Scientist: What is the target?

Colleague: Cytochrome c from Hydrogenimonas, or possibly one domain of it. The site is a mostly helical surface, with hydrophobic side chains set among charged ones and a few loop residues alongside.

Scientist: The target sequence is: MKKIVLTMLIMTGLLCAESYTKADRIKDMHKMAGGMKLIQNGFLYRCPEHSCLIDGAERILGVVKTLETQEMKDFLPEDQKYAYKFGQKSARMIELYAKDLIDSAKSNNMDDALEDYNQILRQCASCHLRLRK

The starting design, a 93-residue minibinder, is: DEEIERELRAFLRKVEGAVELEERFEREEARSPHGGGSSDERRREERAEALEQIIEMASRLIRAIVRSNLSPSTKRRLLSQVFSAVEAIMFLF

Predicted complex (target, then binder):
């Protein structure tokens, strides 16, 4: 009985490790949106010492590495078999801008931080047009 | 200052237009769930044009507000309106 339960747990773990599901993507998009909201609160001076800019960009970085490696073929139109490569590229661009936003915030360079936010937003919009409609 | 307010009103009208566009598309899709290839492509192109224009307008407006001589409280009030509209459009699209 204990050996059967252990075997079932191992097999269940292997199945969960093999794919990036729609539920995983939605969860990660909520994390991205939360990060963007924090960044916005930082520009509204709702947080001390630019902490929300840094925290928001760090939340985005925590998700974007996963997005850089996902093919998302289950969610793409059949006539766009290479679209996953553009999504991965957008994720890499978001990573670069989020890192720059952190550096800009730490240096108190709010103009650069704002431009980084604008570029992240453009990349988010680009992926949404490809993946959701 | 008057130019910023004019640009903000134009931006908000464009966002409202995009919301109405998406509501219309949802009704069209509900009436004809299988649609047509040309109808799907047209809707995709209209969505792309609207979103790209909105993002460009938002970027210019945010930059103009930040660089202006407006009071900090006025800047926060105007920026809040822009960020709220951006959040709504990103939720929609």
């Amino acid at each position: 009985m204990k050996k059967i339960v252990l075997t079932m747990l191992i097999m269940t773990g292997l199945l969960c490790a093999e794919s990036y599901t729609k539920a995983d993507r939605i969860k990660d998009m909520h994390k991205m949106a939360g990060g963007m909201k924090l960044i916005q609160n930082g520009f509204l001076y709702r947080c001390p010492e630019h902490s929300c800019l840094i925290d928001g960009a760090e939340r985005i970085l925590g998700v974007v590495k996963t997005l850089e490696t996902q093919e998302m073929k289950d969610f793409l139109p059949e006539d766009q078999k290479y679209a996953y490569k553009f999504g991965q590229k957008s994720a890499r661009m978001i990573e670069l801008y989020a890192k720059d936003l952190i550096d800009s915030a730490k240096s108190n360079n709010m103009d650069d931080a704002l431009e980084d936010y604008n570029q992240i937003l453009r990349q988010c919009a680009s992926c949404h047009l490809r993946l959701r409609k | 200052d008057e130019e910023i307010e004019r640009e903000l009103r134009a931006f908000l009208r464009k966002v409202e237009g995009a919301v109405e566009l998406e509501e219309r598309f949802e009704r069209e899709e509900a009436r004809s769930p299988h649609g047509g290839g040309s109808s799907d492509e047209r809707r995709r192109e209209e969505r792309a044009e609207a979103l790209e224009q909105i993002i460009e307008m938002a970027s210019r407006l945010i930059r103009a507000i930040v660089r202006s001589n407006l009071s900090p409280s006025t800047k926060r009030r105007l920026l809040s309106q822009v960020f709220s509209a951006v959040e709504a459009i990103m939720f929609l699209f």

How do they fit together?

Colleague: The binder's second helix lies along target residues from L114 to K133. Its third helix reaches the target's K37 to L44 stretch, as well as Y117, L121 and R132. All the structures and binding changes here are computed predictions, not observations. Each mutant is compared with the baseline, meaning the best design so far.

Scientist: Does binding survive L to N at position 51 and S to T at position 59 intact?

Colleague: Yes, it is predicted to stay about the same. On the second helix, L51 rests against target A125 and L129, which asparagine only grazes. T59 keeps serine's contact with target N118 and adds a hydrogen bond to target R122. The loss and gain may offset each other, and the baseline stays.

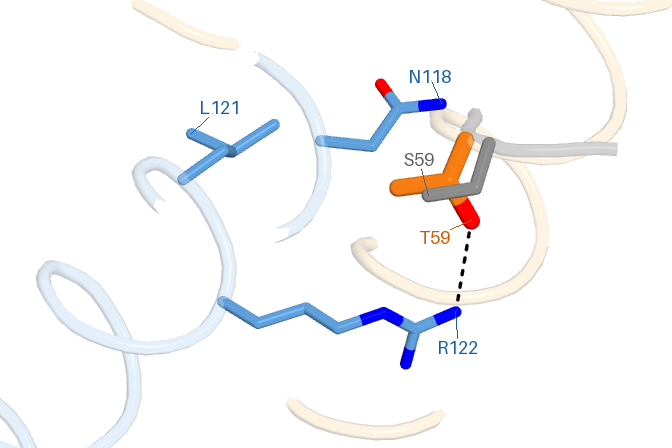
S to T at position 59 near target N118, L121 and R122, with the old side chain gray, the new one orange and target residues blue. These views use one predicted model apiece and draw its polar contacts as dashes; the text follows the consensus of the predictions, so the two can differ.

Scientist: Which way does binding move with E to Q at position 22 and R to E at position 44?

Colleague: Neither way, as modelled. Position 22, on the first helix, has no steady target contact with either residue. Position 44, on the second, only brushes target K133 before and after, which probably explains why reversing its charge does so little. Neither substitution is kept.

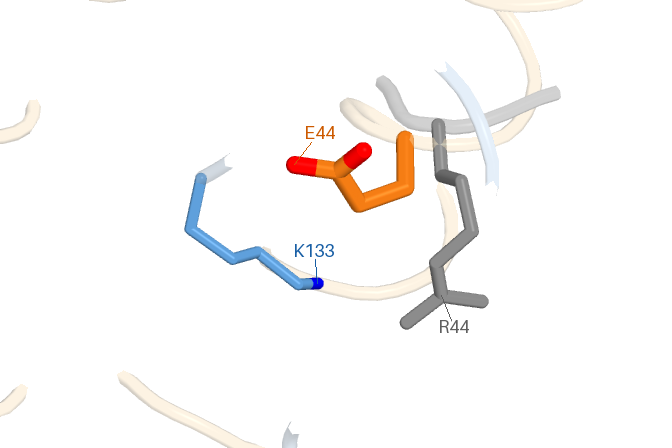
R to E at position 44 beside target K133.

Scientist: Does the mutant with I to V at position 62 and F to L at position 83 retain less affinity than the baseline?

Colleague: Yes, far less is predicted. In the baseline, I62 touches target L114, while F83, on the third helix, nestles among target Q40, F43, L44 and Y117. Smaller side chains may leave these surfaces underfilled, but the mutant cannot be placed reliably on the target, so its contacts are unknown.

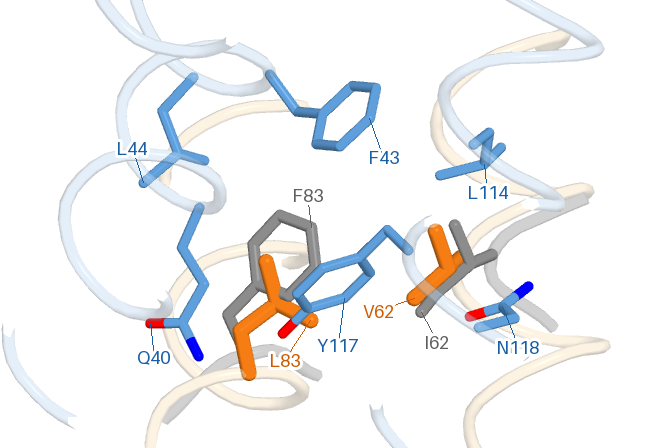
F to L at position 83 and I to V at position 62, with target Q40, F43, L44, L114, Y117 and N118.

Scientist: With R to E at position 47 and L to K at position 51, does the binder hold more tightly?

Colleague: No, predicted binding is weaker. R47 lies against target K133 despite their shared positive charge, and glutamate loses that contact instead of forming a salt bridge. K51 still reaches target L129 but leaves A125, and bringing a charge to this hydrophobic patch is plausibly costly. A new salt bridge from binder E52 to target R130 does not make up the difference.

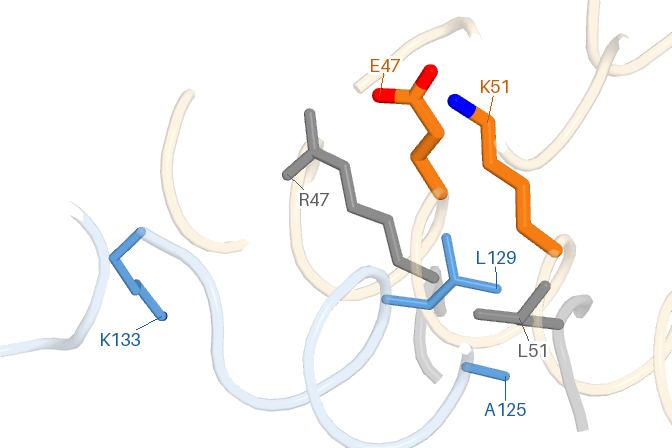
L to K at position 51 and R to E at position 47, with target A125, L129 and K133.

Scientist: How do F to S at position 83 and F to D at position 93 affect the bound state?

Colleague: It is predicted to be greatly destabilised, with no trustworthy placement of the binder. Serine is too small and polar to cover the surface F83 occupies. F93, at the binder's tail, makes a backbone hydrogen bond to target R132 in the baseline, and whether aspartate keeps it is unknown.

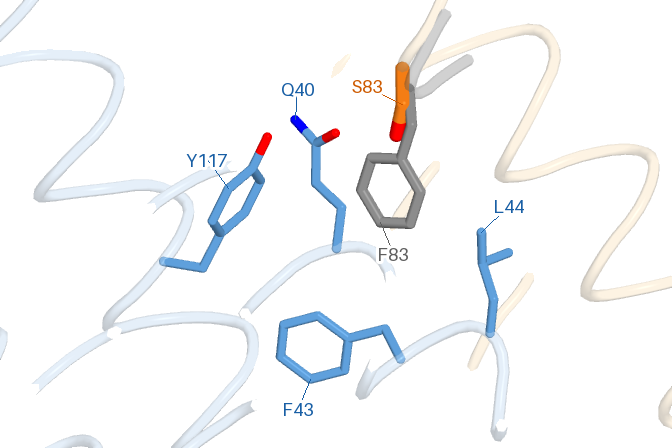
F to S at position 83, with the mutant laid onto the earlier design's pose, near target Q40, F43, L44 and Y117.

Scientist: What do E to F at position 22 and F to S at position 83 do to affinity?

Colleague: They reduce predicted affinity sharply. Position 22 still makes no steady contact. S83 trades the ring's broad packing for a hydrogen bond to target Q40, and the binder shifts, with V86 and M90 both leaving target L121. Losing the ring is the likelier cause, since every mutant without it so far fares badly.

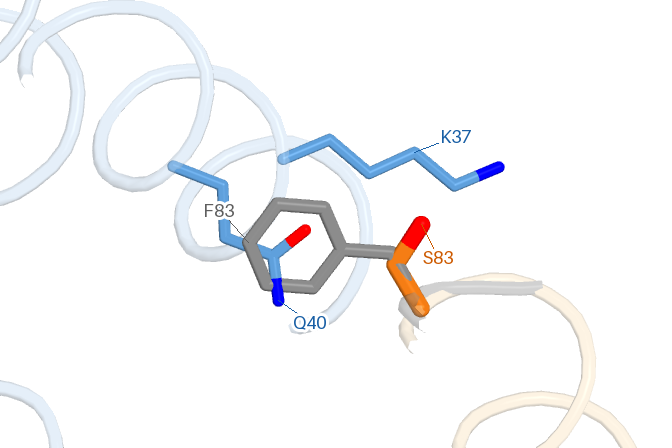
F to S at position 83, with the old binder laid onto the new pose, near target K37 and Q40.

Scientist: Does binding come through A to S at position 48 and F to A at position 93 intact?

Colleague: No, it is expected to weaken. Serine keeps alanine's contact with target L129, though it puts a polar group against a leucine. A93 loses the backbone hydrogen bond to target R132 and hardly reaches that residue. Alanine has the same backbone groups, so the phenylalanine side chain may help position the tail.

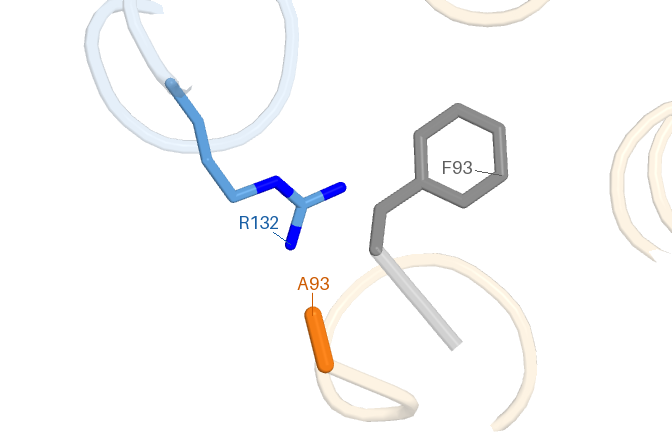
F to A at position 93, with the old binder laid onto the new pose, beside target R132.

Scientist: In which direction does binding go with R to S at position 47 and A to V at position 48?

Colleague: Downward: predicted binding deteriorates. The larger V48 touches target R130 as well as L129, but the short S47 loses target K133. Both mutants lacking R47 are modelled as weaker, which hints that its long side chain is useful, although each carries another substitution.

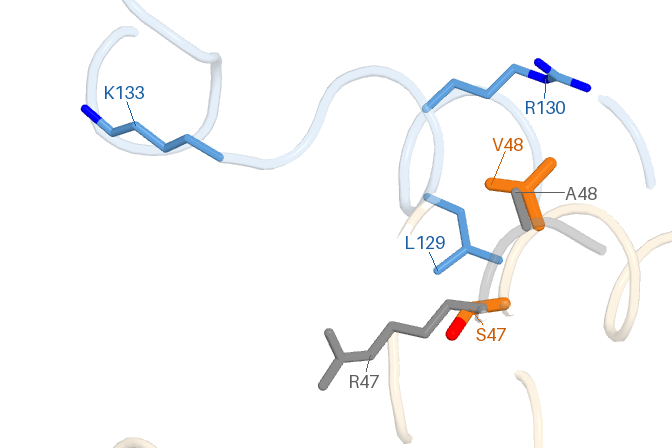
A to V at position 48 and R to S at position 47, with target L129, R130 and K133.

Scientist: Is less affinity retained with D to R at position 40 and P to R at position 72?

Colleague: No, this mutant is predicted to hold more. Neither original residue has a steady target contact. R40, on the second helix, now rests on target P77 and forms a salt bridge with target D79. R72, on the third, lies against target Y45. Binder K75 also meets that tyrosine, and binder R76 gains a hydrogen bond to the backbone of target L44. The long arginines seem to extend the interface onto the target's loops, though their shares cannot be separated. Both enter the baseline.

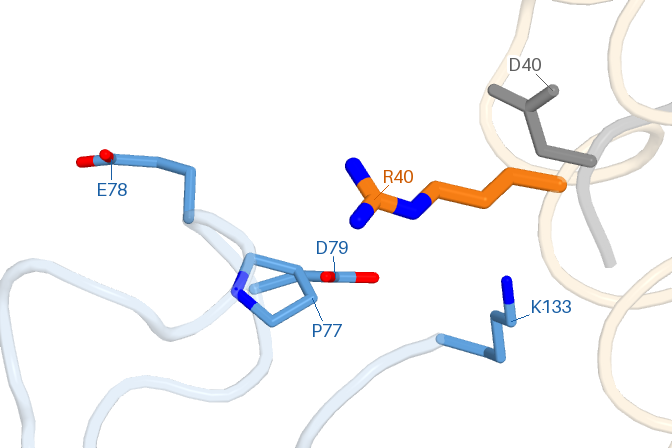
D to R at position 40, with target P77, E78, D79 and K133.

Scientist: Do R to F at position 47 and R to E at position 63 give tighter binding than this new baseline?

Colleague: No, modelled binding is weaker. F47 loses target K133, so bulk alone does not reproduce the arginine's contact. On the same helix, R63 forms a salt bridge with target E115. Glutamate still touches target L114 but sets two negative charges side by side, which probably adds to the loss.

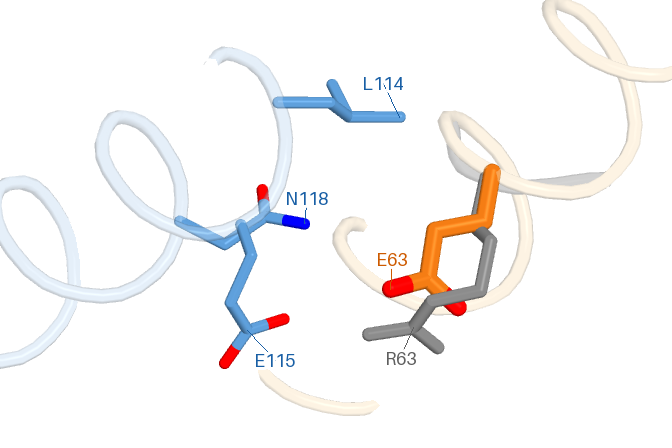
R to E at position 63, with target L114, E115 and N118.

Scientist: What is the impact on the bound state of I to L at position 55 and E to N at position 56?

Colleague: It is essentially unaltered in the prediction. In the middle of the second helix, leucine keeps isoleucine's contacts with target L121 and R122 while giving up A125. N56 replaces a salt bridge to target R122 with a hydrogen bond. These look like adequate stand-ins, but neither is carried forward.

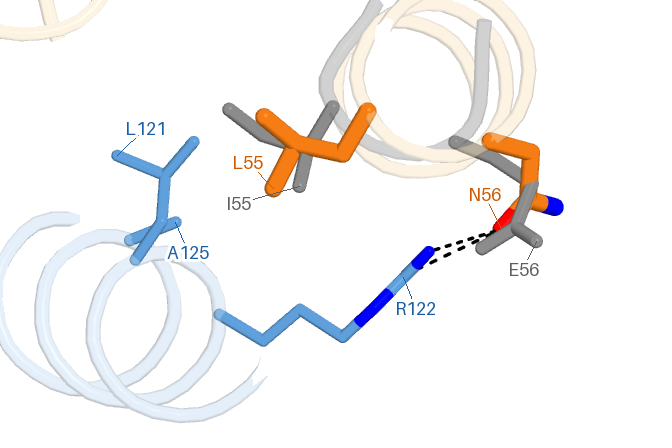
I to L at position 55 and E to N at position 56, with target L121, R122 and A125.

Scientist: What happens to affinity with R to E at position 47 and L to F at position 51?

Colleague: Predicted affinity falls. F51 covers target A125 and L129 as leucine does, but E47 again has no steady contact. Binder M90 and F91 also lose their backbone hydrogen bonds to target R132, so this end of the interface appears to loosen.

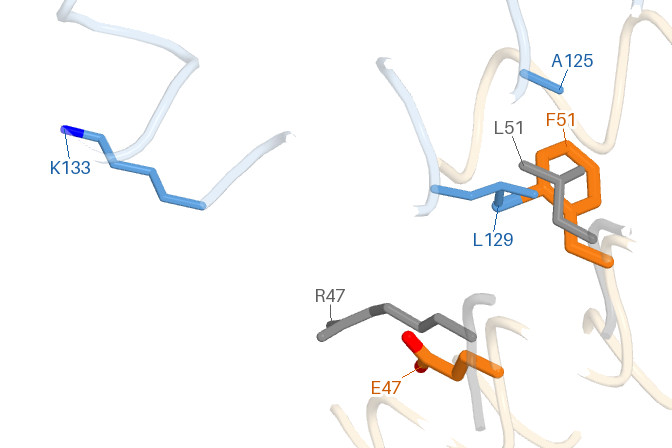
L to F at position 51 and R to E at position 47, with target A125, L129 and K133.

Scientist: Does binding survive K to R at position 75 and F to M at position 83?

Colleague: No, it is predicted to weaken greatly. R75 hydrogen-bonds to target Y45, where lysine lay against it. M83 keeps target Q40, F43 and L44 but misses Y117. That suggests hydrophobicity is not enough here, and that a broad, rigid ring spans the two target helices better than a flexible chain.

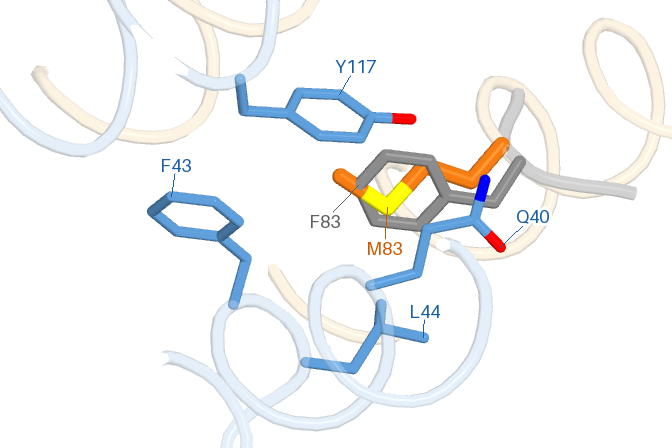
F to M at position 83, with target Q40, F43, L44 and Y117.

Scientist: Which way does binding shift with E to K at position 56 and R to Q at position 76?

Colleague: There is no clear computed shift. K56 gives up the salt bridge to target R122. Q76 keeps the hydrogen bond to the backbone of target L44, moves its packing from L44 to Y45, and removes a positive charge near target R46. The effects may cancel or both be small, and the baseline stands.

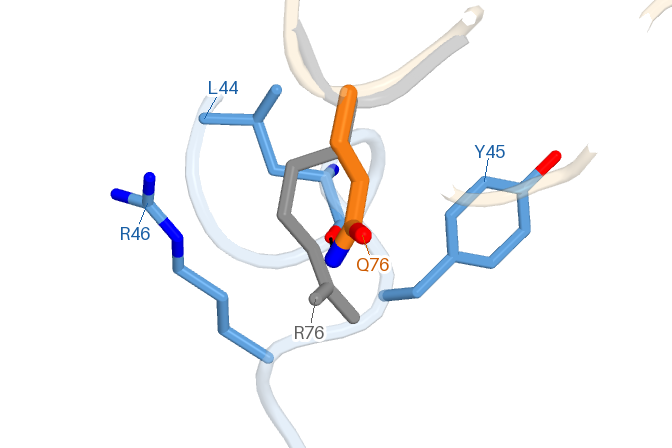
R to Q at position 76, with target L44, Y45 and R46.

Scientist: Does the mutant with L to W at position 51 and R to H at position 63 retain less affinity?

Colleague: Yes, much less, by prediction. W51 touches target L129 but no longer A125, perhaps because it is too bulky to sit as leucine does. H63, shorter and mostly uncharged, keeps target L114 but loses the salt bridge to E115. Binder E22 and R47 also part from target K133.

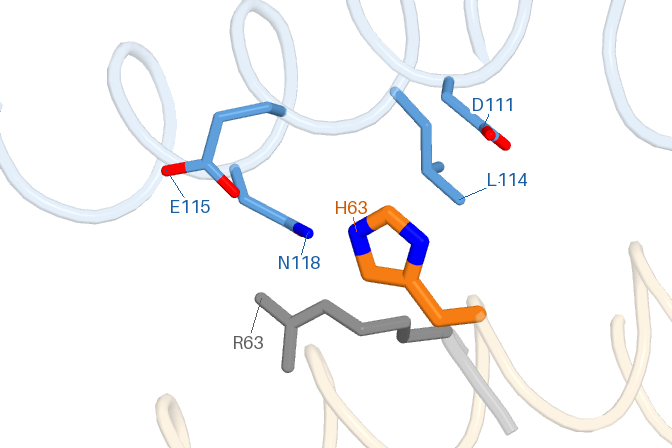
R to H at position 63, with target D111, L114, E115 and N118.

Scientist: Is binding tighter with K to F at position 75 and L to K at position 79?

Colleague: No, it is predicted to be far weaker, and no dependable bound arrangement emerges. In the baseline, K75 lies on target Y45 and L79 on target L44. A charge beside that leucine could be unfavorable, but without reliable new contacts this is only a guess.

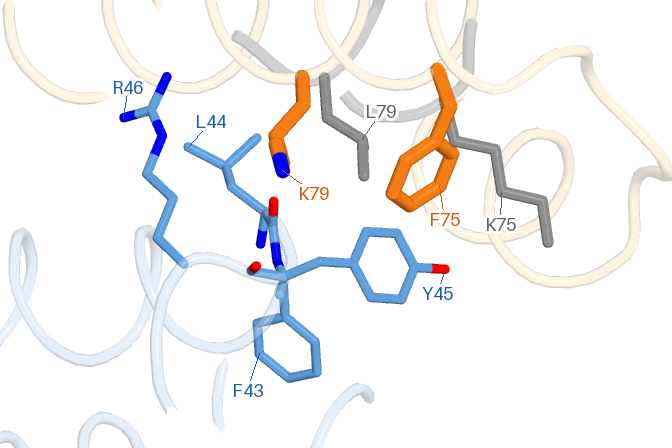
L to K at position 79 and K to F at position 75, with the mutant laid onto the earlier design's pose, near target F43, L44, Y45 and R46.

Scientist: How would you characterise the bound state with E to L at position 26 and R to H at position 63?

Colleague: It is destabilised in the model. On the first helix, E26 forms a salt bridge with target K133, which leucine cannot do, and binder E22 and R47 lose that lysine too. H63 makes hydrogen bonds to target E115 and N118 in place of its salt bridge. Charge pairs disappear at both ends of the site, and either loss could matter.

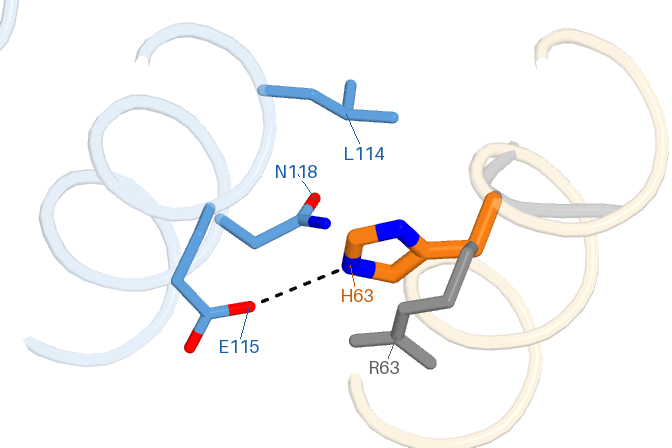
R to H at position 63, with target L114, E115 and N118.

Scientist: What do S to A at position 59 and I to L at position 62 do to affinity?

Colleague: They raise predicted affinity. A59 keeps the contact with target N118, and L62 reaches target Y117 as well as L114. Both new residues favor helices more than those they replace, so a steadier second helix may contribute along with the wider packing. Binder L79 leaves target L44, which suggests that contact is dispensable. Both substitutions join the baseline.

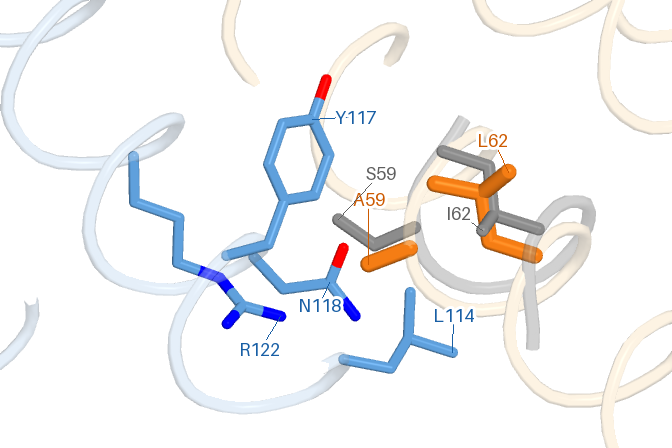
I to L at position 62 and S to A at position 59, with target L114, Y117, N118 and R122.

Scientist: Does binding remain intact with A to Q at position 59 and V to E at position 86?

Colleague: Yes, it is predicted to be about the same. Q59 adds hydrogen bonds to target R122 and the backbone of N118. E86, on the third helix, keeps valine's contact with target L121 and hydrogen-bonds to Y117. However, binder A48 and I55 lose hydrophobic contacts, which may offset those gains. The baseline stays.

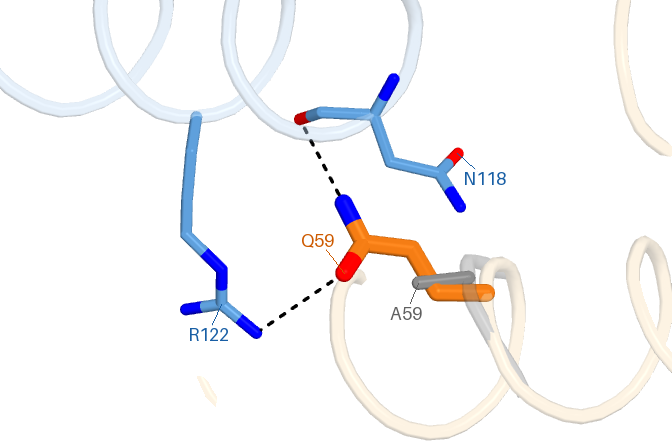
A to Q at position 59, with target N118 and R122.

Scientist: Which design comes out best overall?

Colleague: The one with D to R at position 40, S to A at position 59, I to L at position 62 and P to R at position 72. It is predicted to bind far better than the start, with a confidently modelled interface, although the R40 contacts do not persist in it.

Its sequence is: DEEIERELRAFLRKVEGAVELEERFEREEARSPHGGGSSRERRREERAEALEQIIEMAARLLRAIVRSNLSRSTKRRLLSQVFSAVEAIMFLF

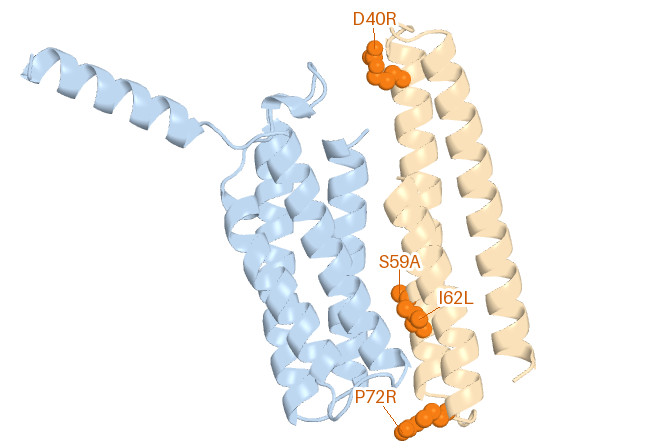
The whole final complex, with the target pale blue, the binder pale orange and the side chains that differ from the start as orange spheres.

Scientist: So what does this target want from a binder?

Colleague: Since the substitutions come in pairs, no single one is proven responsible. The predictions most clearly favor phenylalanine at binder position 83, among target Q40, F43, L44 and Y117. Around it they favor leucine at 62 against target L114 and Y117, with hydrophobic side chains at 48, 51, 55 and 90 covering target L121, A125 and L129.

At the edges, they favor arginine at binder position 63 for target E115, at 72 for target Y45 and at 47 beside target K133, along with the arginine at 40 and the acidic residues at 22 and 26. They also favor a tail whose backbone can hydrogen-bond to target R132. Binder positions 56, 59, 76 and 86 appear more forgiving.

The things to avoid, on these predictions, are replacing F83 or R47, putting glutamate or histidine at 63, shrinking F93, and placing lysine or tryptophan at 51. Lysine at 79 together with phenylalanine at 75 is also disfavored.